# Designing a minibinder for an ArnR1-like winged helix protein

The target is an ArnR1-like winged helix-turn-helix domain-containing protein, and the chain used here may be just one domain of it. Its binding site is mostly helical, a stretch of leucine, valine and phenylalanine side chains interspersed with charged residues.

Target sequence: MFKRGGVEKFLLTFIRYNARELPQHKIIDFAGSGSFYQNVEHLKRLGLIEETVCFSEEKGVRVKCVRLTDKGVQVVERLRELRELVFGRPL

The starting design is a 67-residue minibinder: MSEEDEEEVEEILARYARYLLRLEEYAEEHGRDPESEAAYRRAFERLLARAARELREAARRMRRRRR

The two are predicted to dock like this:
């Protein structure tokens, strides 16, 4: 069961940055470190995310990243479509 | 659109993201037979339809405030 607070912001970070893969520090900044570490394993078990390594231009090195799976992309895209009902364009 | 409008939309999306995640958790605990998959899909689309109605209502309120 999901912990209270922040898990929804975990997924919404991908809408905010219009991305499918993000350095984990960007997710932590938006959703909170407690929420990140409490929910990362559960979201992996649900098949929505995977942990990767990617290049951070901000830090100039490879860092820990989170990537949406195909299933995760489907969920996030439906949420993005809902946002467009109000604003008419992606983030 | 104002910052207040964007926050309202984000709060609605966050709530429905949480509902969808709970539905995914339920689906992972239950079987993948055709009947269970059909029920899951119906629940998923029902949640999105509710979210769409709520967002359309929010959009109407935002337009009225701006006229």
């Amino acid at each position: 069961m999901f912990k209270r607070g922040g898990v929804e912001k975990f997924l919404l970070t991908f809408i905010r940055y219009n991305a499918r893969e993000l350095p984990q520090h960007k997710i932590i900044d938006f959703a909170g470190s407690g929420s990140f570490y409490q929910n990362v394993e559960h979201l992996k078990r649900l098949g929505l995310i995977e942990e990767t390594v990617c290049f951070s231009e901000e830090k100039g090195v490879r860092v820990k990243c989170v990537r949406l799976t195909d299933k995760g992309v489907q969920v996030v895209e439906r949420l993005r479509e809902l946002r467009e009902l109000v604003f008419g364009r992606p983030l | 659109m104002s910052e207040e409008d964007e926050e309202e939309v984000e709060e609605i999306l966050a709530r429905y993201a949480r509902y969808l995640l709970r539905l995914e958790e339920y689906a992972e605990e239950h079987g993948r037979d055709p009947e269970s998959e059909a029920a899951y899909r119906r629940a998923f689309e029902r949640l999105l339809a509710r979210a769409a109605r709520e967002l359309r209502e929010a959009a109407r309120r935002m337009r009225r405030r701006r006229r």

The binder's first helix runs from target Phe87, past Leu79 and Glu8, to His42 and Leu46. Its second helix lies along target Arg78, Leu82 and Val86. All structures and binding effects described here come from computation, and none has been measured in a laboratory.

Each round makes one replacement in the best design so far, called the reference.

## The end of the first helix and the face of the second

What does Glu28→Phe do, late in the binder's first helix? It is predicted to improve binding. The glutamate rests against target Leu46, while the phenylalanine keeps that contact and also reaches target Arg45. An aromatic ring probably suits the leucine and the hydrocarbon stem of the arginine better than a carboxylate does. The design with Phe28 becomes the reference.

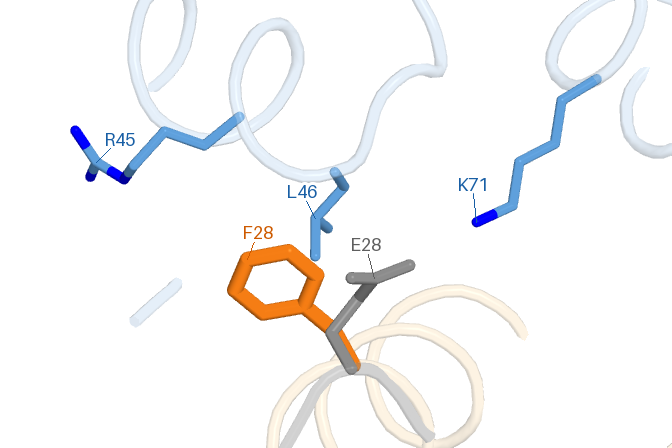
Binder Glu28→Phe is shown with the old side chain in gray, the new one in orange, and target Arg45, Leu46 and Lys71 in blue. In every panel, a dashed line is a polar contact in that particular model; the discussion ignores those that don't recur across predictions.

How does Ala52→Trp fare in the binder's second helix? The calculation strongly disfavors it, and Ala52 stays. The alanine only grazes target Leu82 and Leu85. With tryptophan, the binder cannot be placed reliably on the target, so its new contacts are unknown. A plausible reading is that the gap accommodates a methyl group but has no room for an indole ring.

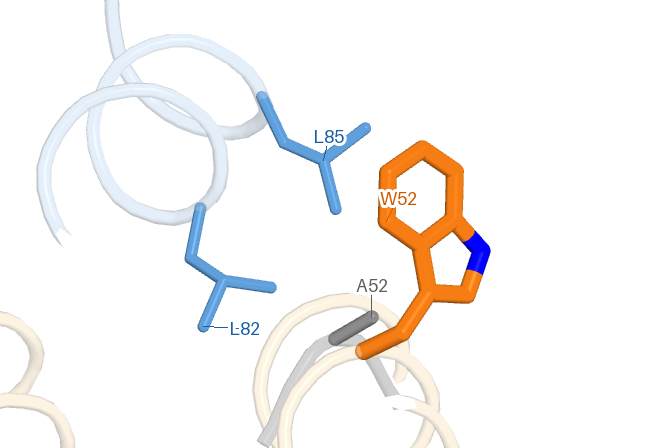
Binder Ala52→Trp appears beside target Leu82 and Leu85.

What follows from Glu45→Ser, earlier in the same helix? Expected affinity stays about the same, and the reference keeps Glu45. The glutamate forms a salt bridge with target Arg78, whereas serine makes no lasting contact with the target. The bridge seems to add little, perhaps because the attraction barely repays the cost of drawing the charges away from water.

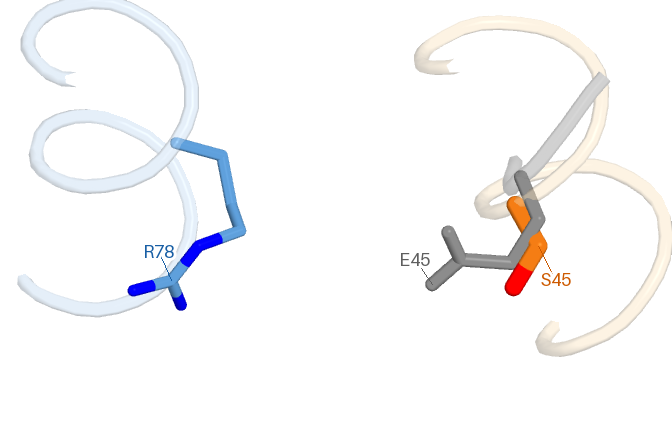
Binder Glu45→Ser is drawn with target Arg78.

What happens with Ala59→Lys, toward the end of the binder's second helix? The modelled interaction gets stronger. Like the alanine, the lysine touches target Val86, but it also donates a hydrogen bond to the backbone of target Leu85. Binder Met62 now settles against Val86 too. The gain may come from a side chain long enough to pair nonpolar packing with a polar contact at its tip, with possible help from Met62. Lys59 joins Phe28 in the reference.

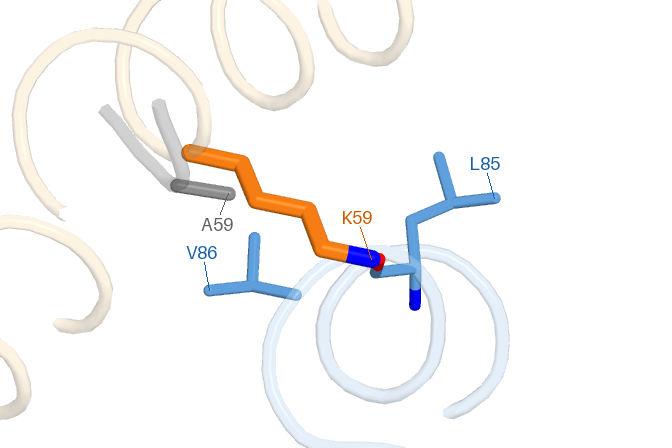
Binder Ala59→Lys is shown with target Leu85 and Val86.

How does the binder respond to Leu55→Met, a turn earlier? The two designs are about level by the score, so Leu55 remains. Leucine lies against target Leu82 and Val86, and methionine extends this to Leu85. Elsewhere, binder Val9 gains contact with target Arg83, and binder Leu13 with target Leu79. Either hydrophobic side chain appears to serve, and the extra contacts bring no clear predicted benefit.

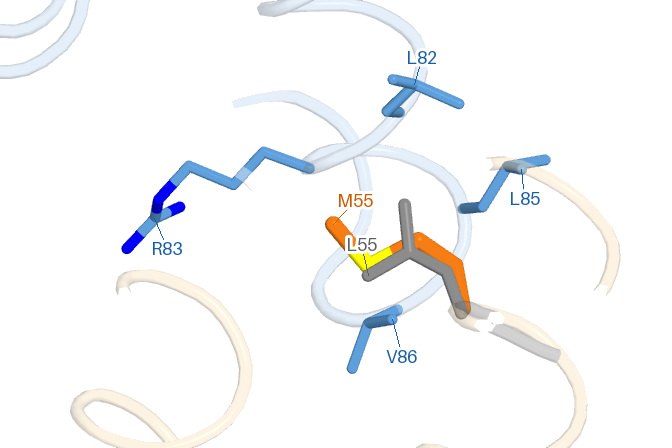
Binder Leu55→Met appears with target Leu82, Arg83, Leu85 and Val86.

## The margins of the interface

What is the effect of Met1→Pro, at the binder's amino terminus? Predicted binding is essentially unchanged, and the replacement is not kept. Both residues lean on target Phe87. The proline ring presumably offers enough nonpolar surface to stand in for methionine at this loop position.

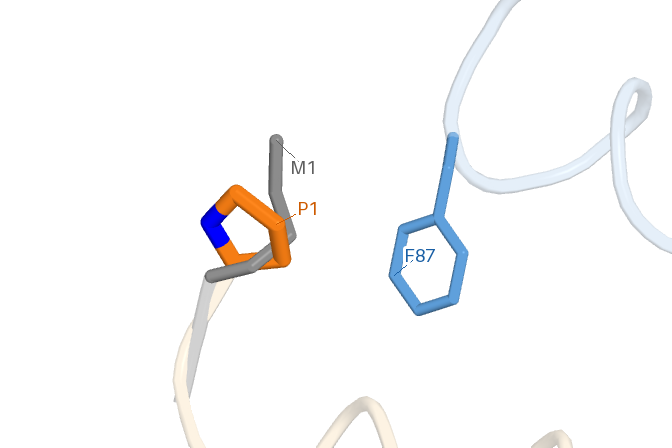
Binder Met1→Pro is drawn beside target Phe87.

What comes of Ser36→Val, near the start of the binder's second helix? The calculation has no real preference, and Ser36 stays. Neither side chain is in steady contact with the target, which probably explains why exchanging a small polar residue for a branched nonpolar one matters so little.

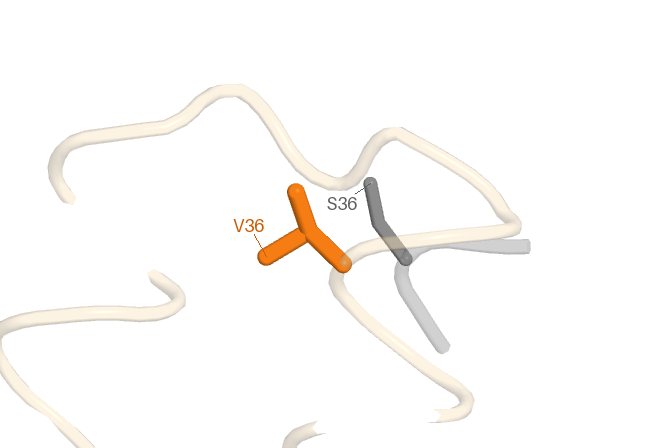
Binder Ser36→Val is shown with no target residue near enough to draw.

How does Glu10→Asp play out in the binder's first helix? It is expected to reduce affinity, so Glu10 is retained. The glutamate just brushes target Leu12 and Phe30, while the shorter aspartate forms a salt bridge with target Arg83. These contacts do not explain the loss. One possibility is that aspartate, a poorer helix former, costs more than the new bridge returns.

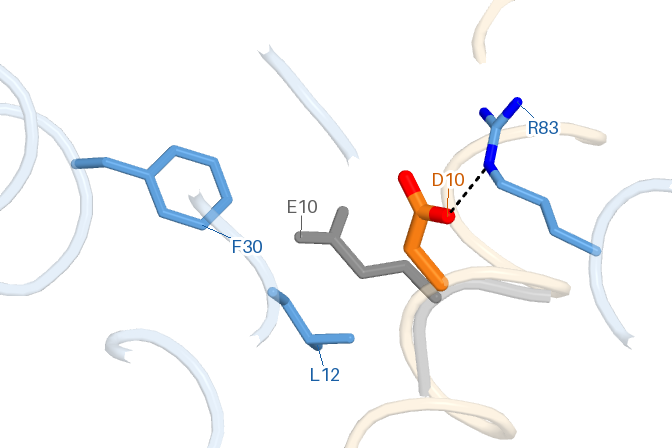
Binder Glu10→Asp appears with target Leu12, Phe30 and Arg83.

## The patches around target Arg78 and Phe2

What does Phe44→Ile do in the binder's second helix? The modelled interaction holds about steady, and Phe44 stays. The ring covers target Val75 and Arg78, whereas isoleucine reaches only Arg78. Binder Glu24 picks up contact with Val75, and binder Glu45 loses its salt bridge to Arg78. A smaller hydrophobic residue seems adequate here, perhaps because Glu24 covers some of the vacated surface.

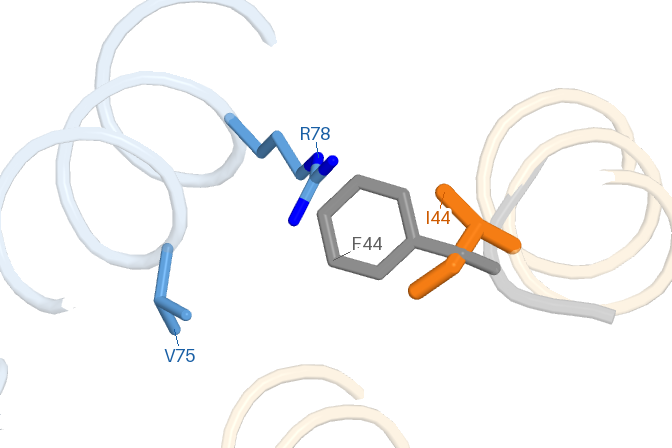
Binder Phe44→Ile is shown with target Val75 and Arg78.

How does Glu25→Val fare in the binder's first helix? It is predicted to impair binding and is set aside. The glutamate hydrogen-bonds to target His42 and to the backbone of target Phe2, while nestling against Phe2, His42 and Leu46. Valine still touches Phe2 and Leu46, but it loses His42, and its side chain cannot form hydrogen bonds. The missing polar contacts are the likely cost.

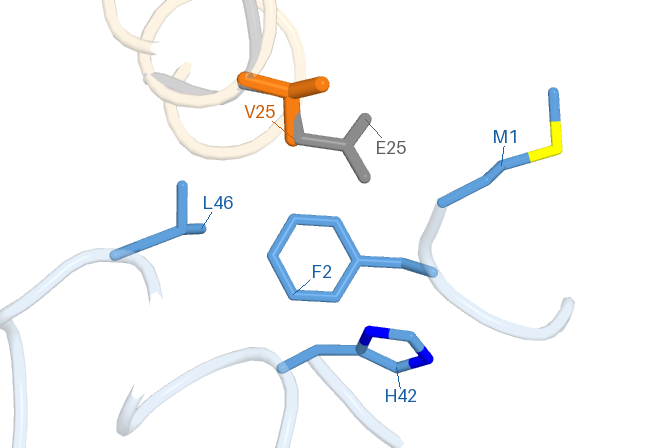
Binder Glu25→Val is drawn with target Met1, Phe2, His42 and Leu46.

What happens with Leu48→Gln, midway along the binder's second helix? The result is far inferior by the score, and Leu48 stays. Leucine lies against target Arg78. Glutamine keeps that contact, hydrogen-bonds to the Arg78 backbone and also touches target Leu82. Meanwhile, binder Glu24 gains contact with target Val75, and binder Glu45 loses its salt bridge. Burying a polar amide in place of leucine may cost much more than the added contacts repay.

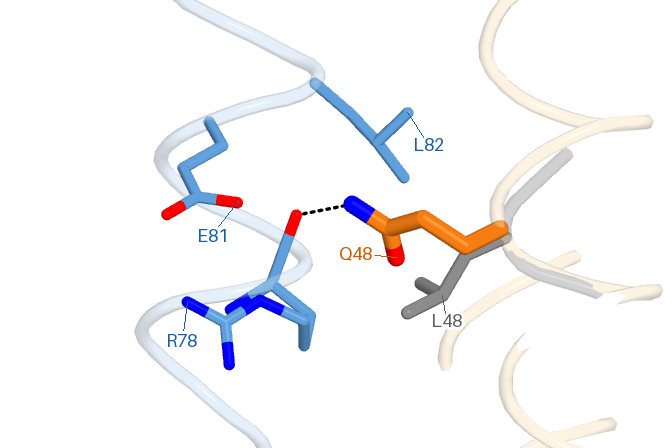
Binder Leu48→Gln appears with target Arg78, Glu81 and Leu82.

And what of Leu48→Glu at the same position? The modelled interaction gets much weaker, so the reference again keeps leucine. In place of leucine's packing against target Arg78, the glutamate forms a salt bridge with it, and the bridge from binder Glu45 disappears. That bridge was also lost without evident harm in the Glu45→Ser and Phe44→Ile rounds, so its loss is an unlikely main cause. Both replacements of Leu48 point instead to a need for nonpolar packing.

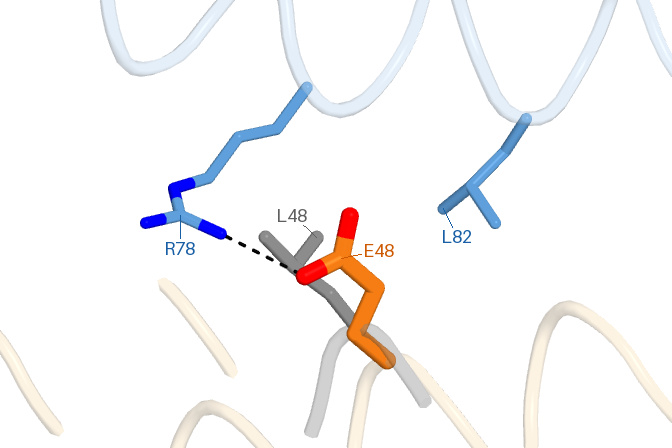
Binder Leu48→Glu is shown beside target Arg78 and Leu82.

What follows from Glu25→Gly, back in the binder's first helix? It is expected to reduce affinity sharply, and Glu25 remains. The glutamate's hydrogen bonds and packing with target Phe2 and His42 vanish, leaving only a faint touch on target Leu46. Binder Met62 also loses contact with target Val86. Glycine probably fares worse than valine because it gives up packing as well as polar contacts, and it may loosen the helix.

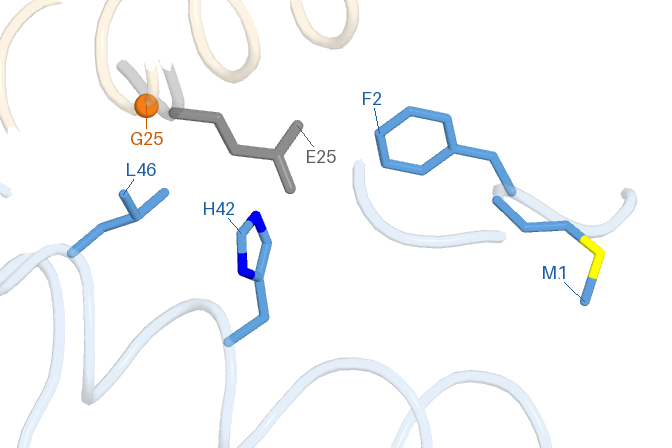
Binder Glu25→Gly is drawn with target Met1, Phe2, His42 and Leu46.

How does the binder respond to Arg22→Tyr, a turn earlier? Predicted binding hardly moves, and Arg22 is kept. The arginine has no persistent partner on the target, while tyrosine rests against target Phe2. At the same time, binder Glu25 loses its hydrogen bond to target His42 and its contact with target Leu46. The gain and the losses may roughly cancel.

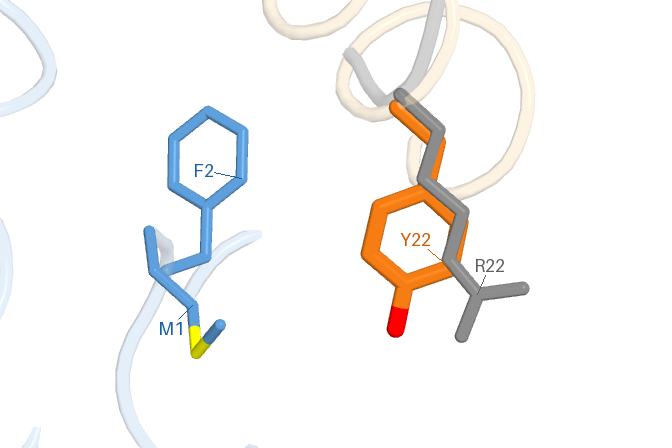
Binder Arg22→Tyr appears with target Met1 and Phe2.

## Along both binder helices

What is the effect of Leu55→Asn in the binder's second helix? It is predicted to impair binding severely, so Leu55 stays. Leucine spans target Leu82 and Val86, but asparagine holds only Val86, and the binder shifts on the target. Binder Met1 and Glu6 leave target Phe87, and binder Ala17 leaves target Leu79. Instead, binder Ile12 meets target Val86, and binder Leu13 meets target Leu12 and Phe87. Since methionine is tolerated here, a sizeable hydrophobic side chain seems to keep the binder seated.

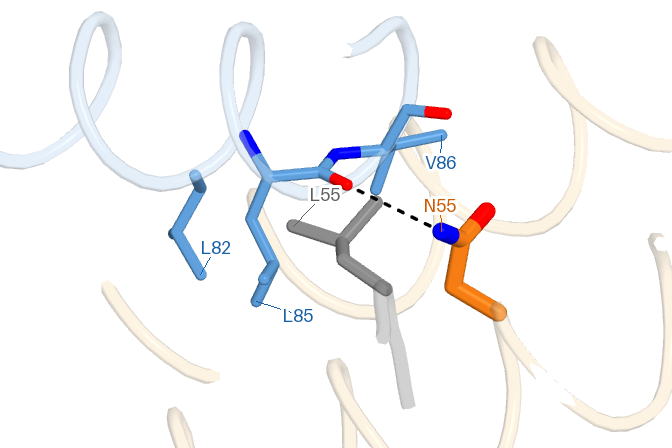
Binder Leu55→Asn is shown with target Leu82, Leu85 and Val86.

What comes of Glu10→Gln in the binder's first helix? It is neither favored nor disfavored by the calculation, and Glu10 stays. Like glutamate, glutamine skims target Leu12 and Phe30, and it also lightly touches target Lys9. Taken with the aspartate round, this suggests that side-chain length or helix preference matters more here than negative charge.

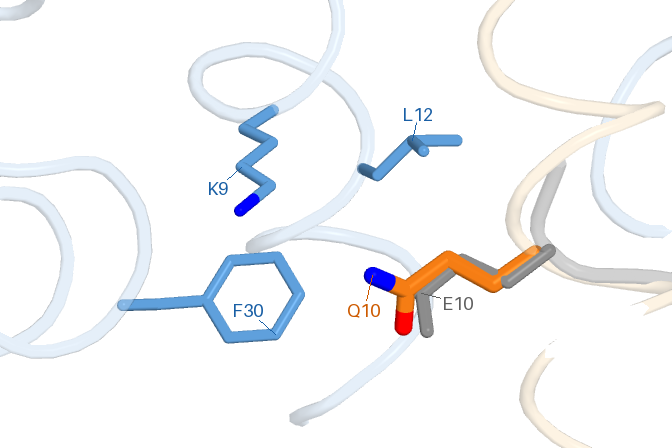
Binder Glu10→Gln is drawn with target Lys9, Leu12 and Phe30.

What does Glu25→Phe do, farther along that helix? Expected affinity falls steeply, and the reference keeps Glu25. The ring lies against target Met1, Phe2 and Leu46, but the glutamate's hydrogen bonds to His42 and the Phe2 backbone are gone. As with valine and glycine, the loss of these polar contacts probably matters, and the ring's bulk may add a further penalty.

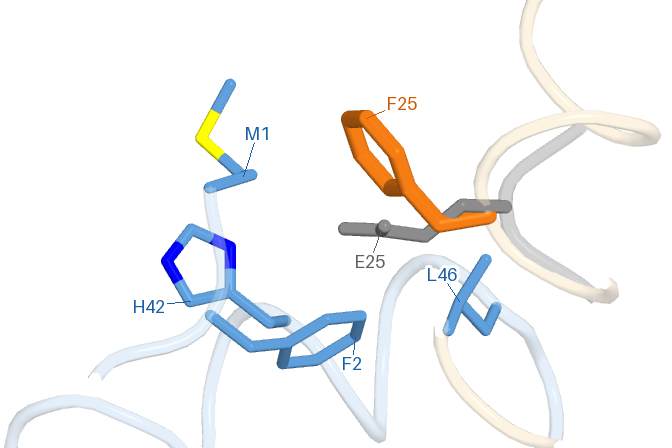
Binder Glu25→Phe appears with target Met1, Phe2, His42 and Leu46.

## The whole interface

The best design overall carries Glu28→Phe and Ala59→Lys, and its modelled interaction is much stronger than that of the starting design. Its interface is predicted with confidence.

Final sequence: MSEEDEEEVEEILARYARYLLRLEEYAFEHGRDPESEAAYRRAFERLLARAARELREAKRRMRRRRR

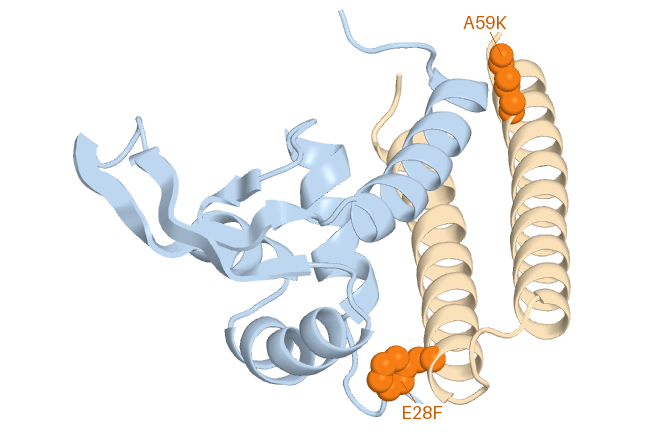
The final complex is shown with the target in pale blue, the binder in pale orange, and the replaced side chains, Phe28 and Lys59, as orange spheres.

The predictions favor a binder that lays a nonpolar face along the target helix from Arg78 to Phe87. Binder Leu48 and Leu55 appear to carry much of this interface. Position 48 prefers leucine to glutamine or glutamate, even beside an arginine, and position 55 takes leucine or methionine. On the binder's first helix, Val9, Leu13, Ala17, Leu20 and Leu21 add nonpolar packing, while Arg18 and Glu24 pair with target Glu8 and Lys71, although no round tests these positions.

Around that face, the predictions favor glutamate at binder position 25, where it can hydrogen-bond to target His42 and the Phe2 backbone. They also favor phenylalanine at 28, against target Arg45 and Leu46, and lysine at 59, reaching the backbone of target Leu85. Binder positions 1, 22, 36, 44 and 45 each tolerate the one replacement tried.

The calculation disfavors tryptophan at binder position 52, the polar residues tried at 48 and 55, aspartate at 10, and glycine or nonpolar side chains at 25. A new salt bridge or hydrogen bond does not by itself improve predicted binding to this target, and it appears a poor trade for a well-placed leucine.